Q: A histidine on a strand, with acidic residues nearby, marks this site on an Impact N-terminal domain-containing protein from Parabasalia.

The target is: MAYCLDDPPEIFTGEPFTEKKSKFQAYCAKCESIQDVCLFRDTLLDNPKIEQATHNILAYITPEEEGFDDDGETHAGTQVLQMMQLAGAKDCAVMVSRWFGGVLLHGDRFRIINTMALNVLKDNGFIPEKNEKDGKKDEKAGKGKKGKKK

The starting minibinder is: MSREEKRRLIEELKEDAEYSLENLLALQEKRLSEIEAFIADGSEESLRGAEKLYNYMMRKGYFFYEEYSEIWREISELERELEREERQ

In silico complex, binder last:
Amino acid sequence: MAYCLDDPPEIFTGEPFTEKKSKFQAYCAKCESIQDVCLFRDTLLDNPKIEQATHNILAYITPEEEGFDDDGETHAGTQVLQMMQLAGAKDCAVMVSRWFGGVLLHGDRFRIINTMALNVLKDNGFIPEKNEKDGKKDEKAGKGKKGKKK
Amino acid sequence: MSREEKRRLIEELKEDAEYSLENLLALQEKRLSEIEAFIADGSEESLRGAEKLYNYMMRKGYFFYEEYSEIWREISELERELEREERQ
């Protein structure tokens, strides 16, 4: 298609986060097709700061298919997709950008990435609310395991 | 951190280094296939997309080197700490 002739989806931006010099930023959008996901990613990557991120981790769930792209951050895209599935997200995509700061975060990077993806999706209405909540819900079901009940 | 925790972390870091090389190779193969699809389309816009994706792919090699070298720097630091503790 005359590449990107369609209007891109509205992109929501989460709050940035920095830990041990690594910077993280999450983005999400409503995506009802793989073309929407491609437009979401291409629009973000037109920004030079995002294009130059160390990793731009993508995950998406549409009626047609679900998928991810780790962009070099091994396992991160799969873990974000699993979180989205457990949280009940649908018809959306999320990207978490990371600029490596020179200090390894080890396993903490996955917790940060998943938390940021969840928060941007939740703050923008892509995650169904839990039944018991009640502001603090705990949770028994681990992460989202049961999910939705309140 | 205990000596045993340090030894465990060293092993985890070595595994991370091995996986990071394998993942770079897989990522580069995926990006090359995407570039080939743009080139096969052949329009001016697709060829510009191929160039952007090629440049994006090349930066990942540089980022790999940055992260990989930091993994080995941490391994070396932990090994020196263990050596100092053994001399006590």
């Amino acid at each position: 298609m005359a590449y990107c002739l369609d209007d891109p989806p509205e992109i929501f931006t989460g709050e940035p986060f920095t830990e041990k010099k690594s910077k993280f930023q999450a983005y999400c959008a409503k995506c009802e097709s793989i073309q929407d996901v491609c437009l979401f990613r291409d629009t973000l990557l037109d920004n030079p700061k995002i294009e130059q991120a160390t990793h731009n981790i993508l995950a998406y769930i549409t009626p047609e298919e679900e998928g991810f792209d780790d962009d070099g951050e091994t396992h991160a895209g799969t873990q974000v997709l699993q979180m989205m599935q457990l949280a009940g997200a649908k018809d959306c995509a999320v990207m978490v950008s990371r600029w490596f700061g020179g200090v390894l975060l080890h396993g903490d990077r996955f917790r940060i990435i998943n938390t940021m993806a969840l928060n941007v999706l939740k703050d923008n209405g892509f995650i169904p609310e839990k039944n018991e909540k009640d502001g603090k819900k705990d949770e028994k079901a681990g992460k989202g395991k049961k999910g939705k009940k309140k | 951190m205990s000596r045993e925790e340090k030894r465990r972390l060293i092993e985890e870091l070595k595994e991370d280094a091995e996986y990071s090389l394998e993942n770079l190779l897989a990522l580069q193969e995926k990006r090359l296939s995407e570039i080939e699809a743009f080139i096969a389309d052949g329009s001016e816009e697709s060829l510009r997309g191929a160039e952007k994706l090629y440049n994006y792919m090349m930066r990942k090699g540089y980022f790999f080197y940055e992260e990989y070298s930091e993994i080995w720097r941490e391994i070396s630091e932990l090994e020196r700490e263990l050596e100092r503790e053994e001399r006590q």

How do they meet?

A: Every structure here is computed, and every effect on binding is a model's judgment of the interface, not a measurement. Binder helix 1 offers K30 and R31 to the target's acidic stretch around D69 and D71. Helix 2 runs past target E51 to that histidine, H55, and on to F100 and L104. Each variant is compared with the template, meaning the best design so far.

Q: What does the swap E66K do?

A: It ranks lower. Binder E66, on helix 2, only grazes target F100, and lysine makes no lasting contact. So small a change leaves the drop unexplained.

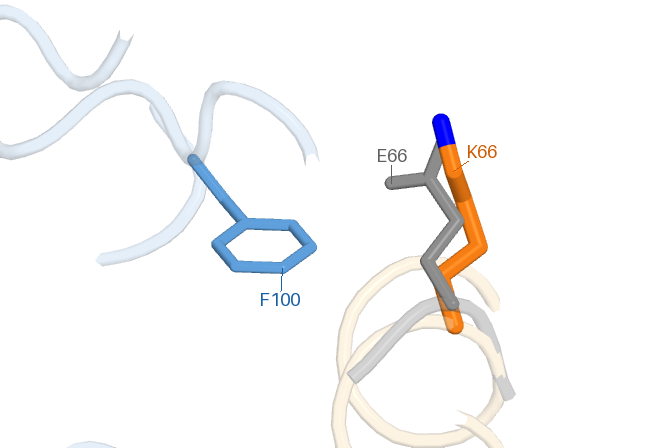
E66K beside target F100, with the old side chain gray, the new one orange and the target blue. Throughout, dashed lines are the polar contacts of just the one model drawn; the description keeps to bonds found in a majority of the models.

Q: And S20I+I39A, on helix 1?

A: Predicted binding is far worse. The new isoleucine brushes target L104, while position 39 has no steady contact either way. Alanine might weaken the binder's own packing, but the swaps are not tested separately.

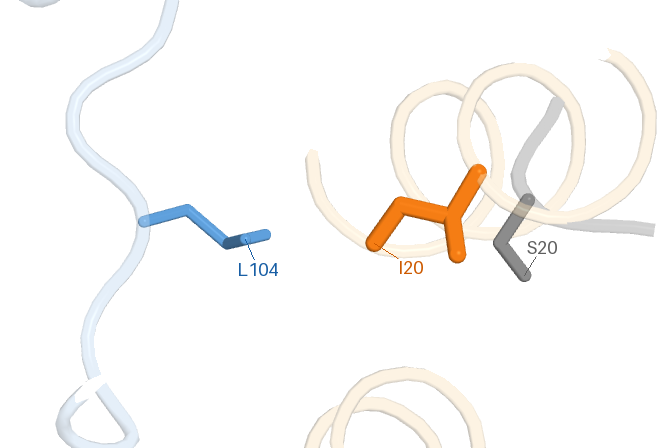
S20I near target L104, with the old binder overlaid on the new pose.

Q: How about L27I+E67D?

A: This ranks far lower, and the pose shifts. Binder position 27 moves from target D71 to D69. On helix 2, E67 hydrogen-bonds to target H55 and rests against F100; aspartate does neither, plausibly because it is one carbon shorter.

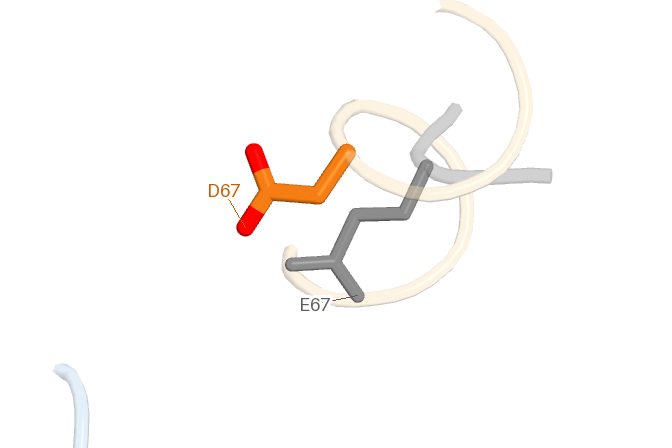
E67D, with the old binder overlaid on the new pose.

Q: What happens with S46T?

A: It is predicted to bind worse. Neither side chain at this helix 2 position holds the target, so the effect is probably indirect. Elsewhere, binder K30 loses its salt bridge to target D69, while binder D16 gains one to target R109.

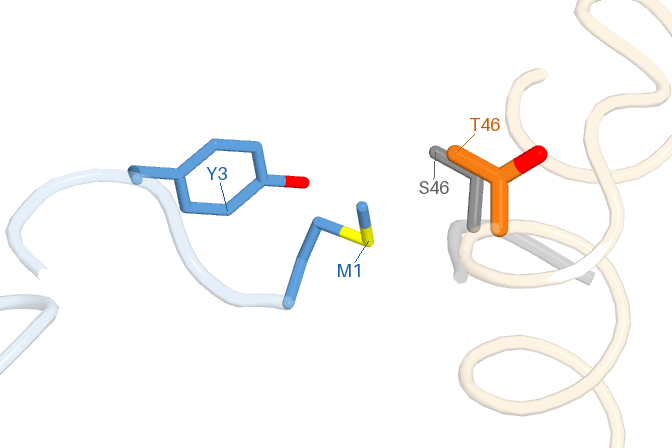
S46T with target M1 and Y3.

Q: And E34M?

A: The variant ranks lower. Methionine removes a negative charge on helix 1 near target D69, which might seem helpful, but it makes no stable contact, and binder K30 and R31 both lose their salt bridges to that aspartate.

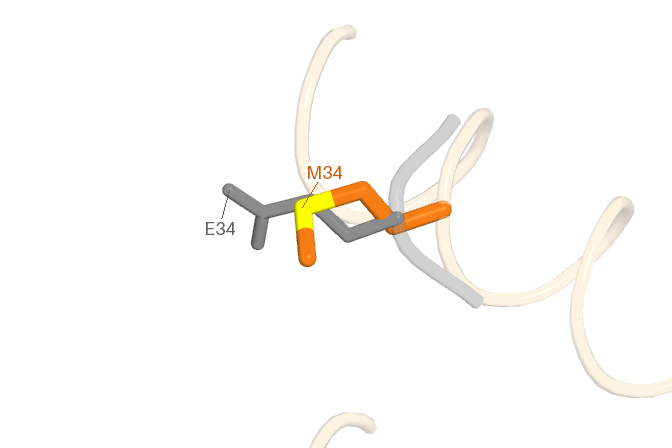
E34M, with the old binder overlaid on the new pose.

Q: What about Y19G+A26R?

A: That ranks higher and becomes the template. Neither original helix 1 residue engages the target steadily. Glycine just reaches target T74, arginine finds no partner, and binder K60 settles against target D71. Removing the bulky ring may let the helix sit closer, though neither swap can be credited alone.

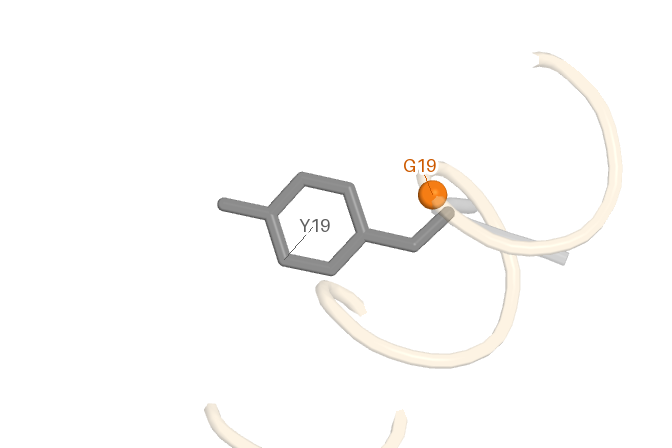
Y19G on the binder.

Q: How does S20Y+K52N fare?

A: It ranks lower. Binder position 20 trades a glancing touch on target T74 for equally light ones on G72 and E73. On helix 2, neutral asparagine gives up lysine's salt bridge to target D46, a plausible cost.

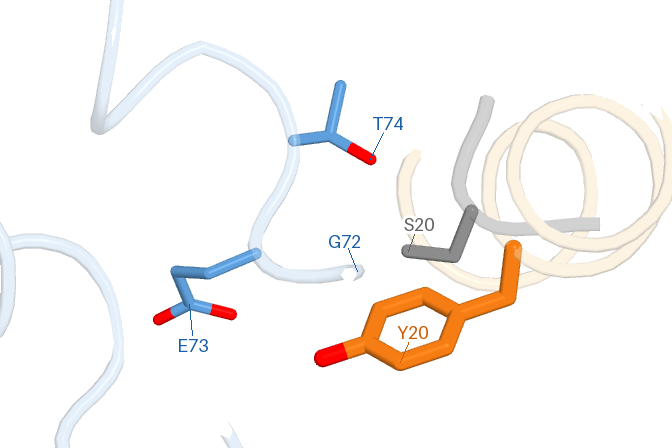
S20Y with target G72, E73 and T74.

Q: And R59A+F63N, on helix 2?

A: The pair is predicted to bind worse. Alanine cannot keep arginine's salt bridge to target E51. Phenylalanine lies across target Q52, A53 and T54; asparagine retains T54 and hydrogen-bonds to the Q52 backbone, apparently too little compensation.

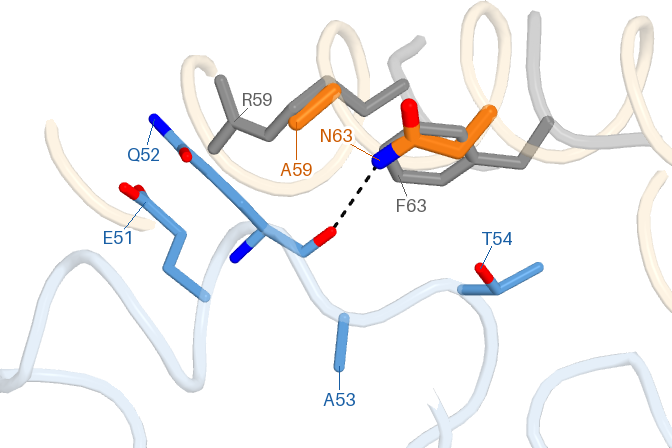
R59A+F63N with target E51, Q52, A53 and T54.

Q: What comes of L9W+N23D+K30Y+K60S?

A: It ranks far lower, and the binder cannot be placed reliably. In the template, L9 skims target H106, N23 hydrogen-bonds to target D70, and the lysines pair with target D69 and D71. Removing positive charges and adding a negative one probably suits this acidic stretch poorly.

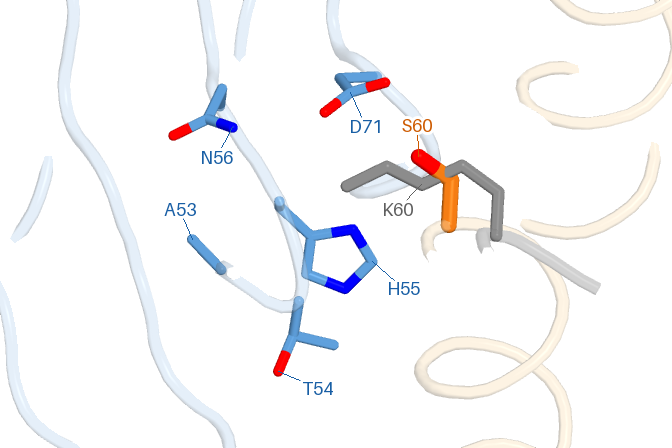
K60S overlaid on the earlier pose, with target A53, T54, H55, N56 and D71.

Q: And L27Q+K52R?

A: Predicted binding is worse. Arginine preserves the salt bridge to target D46, but glutamine only brushes target D69 and D71, losing leucine's packing. Binder K30 also loses its salt bridge, and binder F63 part of its footing.

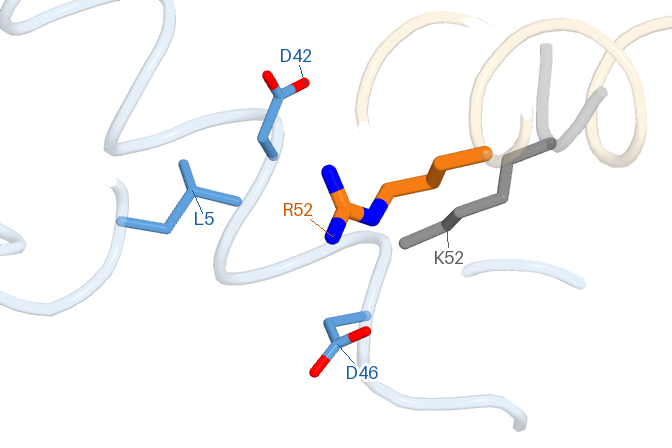
K52R with target L5, D42 and D46.

Q: What does E74Y do?

A: It ranks far lower. Both side chains lean on target L104 from helix 2, but only glutamate hydrogen-bonds to target H106. That loss may matter, as may contacts lost at binder K30, F63 and E67.

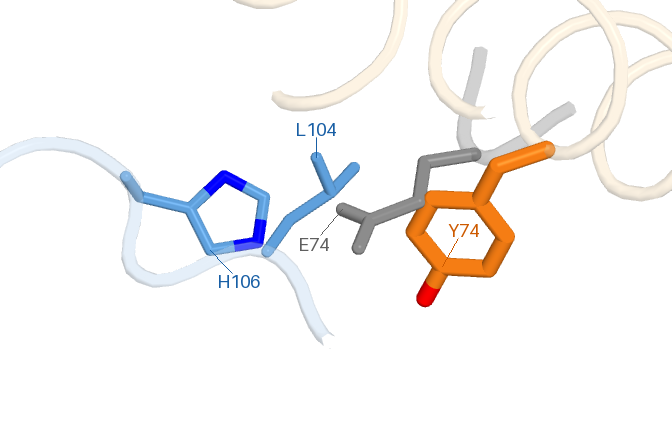
E74Y with target L104 and H106.

Q: How about D16Q+E44G?

A: This one is predicted to bind worse. On helix 1, glutamine lies against target R109, which aspartate hardly reaches, yet binder N23, L27 and K30 lose contacts. Position 44 has no steady partner before or after, though glycine could loosen helix 2.

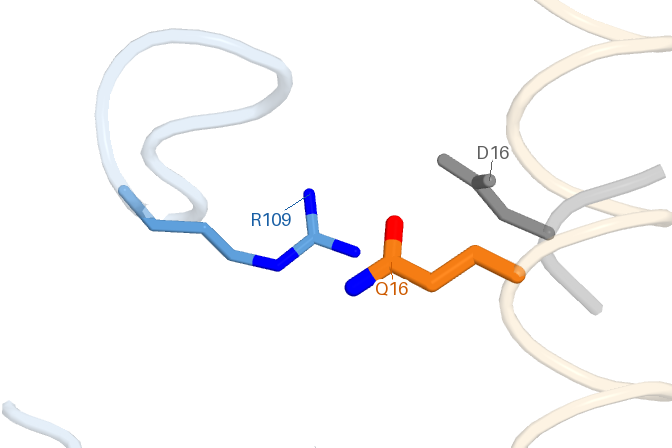
D16Q beside target R109.

Q: And D16Q+S20I+K52R+F64Q?

A: It ranks higher, and all four swaps enter the template. The pose shifts. Where binder F64 has no lasting contact, glutamine hydrogen-bonds to target H55 and the backbones of T54 and D71, its amide able to both donate and accept. Binder Q16 meets target R109, I20 grazes target H55 and G72, and position 52 loses its salt bridge. The other three swaps each appear in lower-ranking variants, so F64Q is the likeliest contributor, but nothing isolates it.

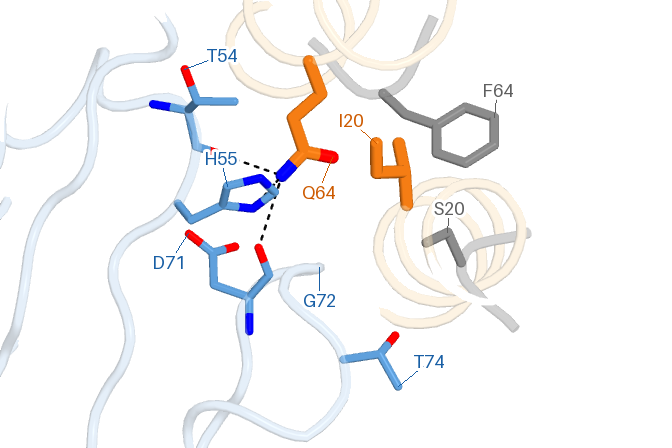
S20I+F64Q with target T54, H55, D71, G72 and T74.

Q: What about Q16E+G19S?

A: Predicted binding is far worse, although glutamate gains a salt bridge to target R109 and a hydrogen bond to H106. Serine loses glycine's light touch on target G72 and T74, and binder L9 and E15 let go of target H106 and H75, respectively. Either swap may unseat helix 1.

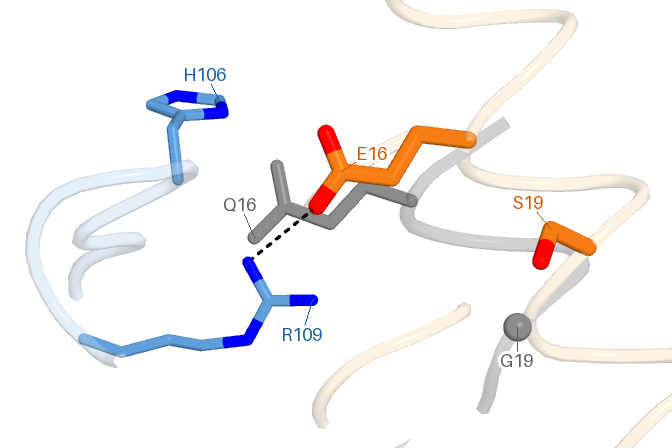
Q16E+G19S with target H106 and R109, the old binder overlaid on the new pose.

Q: And Q16I+R26E+F63G+E67D?

A: The variant ranks far lower, with no trustworthy placement. In the template, Q16 and F63 rest on target R109 and Q52, while binder R26 and E67 form salt bridges with target D69 and R98. Charge reversal, a missing ring and a shorter acid could all contribute.

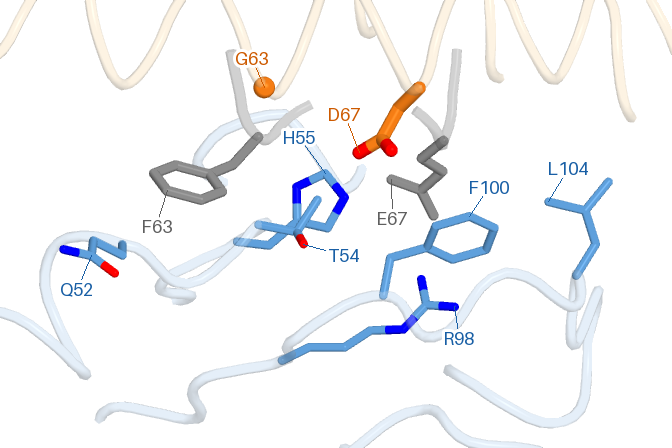
F63G+E67D overlaid on the earlier pose, with target Q52, T54, H55, R98, F100 and L104.

Q: How does R31Y fare?

A: It ranks higher and is kept. Neither residue at this helix 1 position holds the target in the current pose, so the benefit looks indirect. Binder R52 gains a salt bridge to target D46, and binder Y56 gains hydrogen bonds to target N56 and D71, while binder K60 loses its hold on D71.

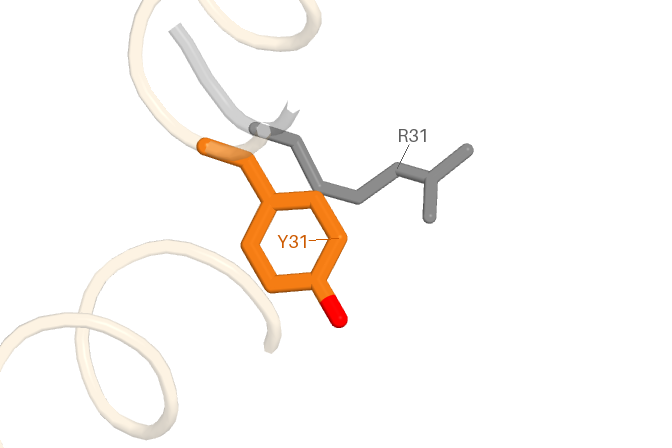
R31Y on the binder.

Q: Which design is best overall?

A: The one carrying D16Q+Y19G+S20I+A26R+R31Y+K52R+F64Q, which ranks far higher than the start and has a confidently predicted interface.

Its sequence is: MSREEKRRLIEELKEQAEGILENLLRLQEKYLSEIEAFIADGSEESLRGAERLYNYMMRKGYFQYEEYSEIWREISELERELEREERQ

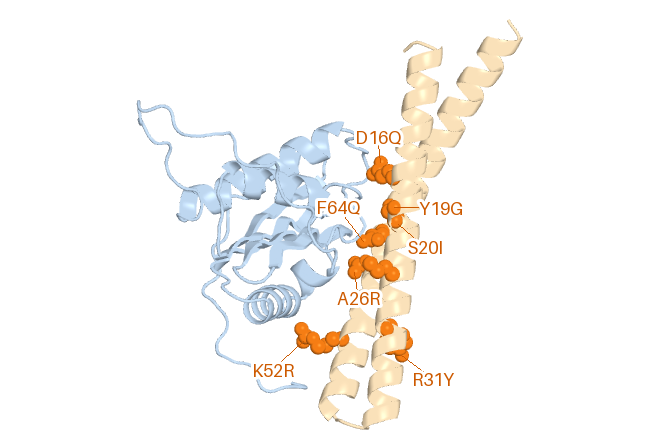
The final complex, with the target pale blue, the binder pale orange and the changed side chains as orange spheres.

Q: So what does this target want from a binder?

A: The predictions favor polar side chains with enough reach around target H55: binder Q64, which also bonds to the target backbone, and E67, which also pairs with target R98. They favor positive charges at binder positions 26 and 52, the first facing target D69 and the second D42 and D46. Binder Y56, R59, K60 and F63 cover the region around target E51 with rings and long side chains. Binder E70, I71 and E74 gather at target L104, leucines 9 and 13 meet target H106, and Q16 with G19 is preferred to glutamate with serine.

They disfavor tyrosine at binder position 74, and combinations that shorten E67, shrink F63 or strip positive charges facing the target's acids. Even positions without steady contacts change the ranking, so a swap is best judged by the whole predicted interface.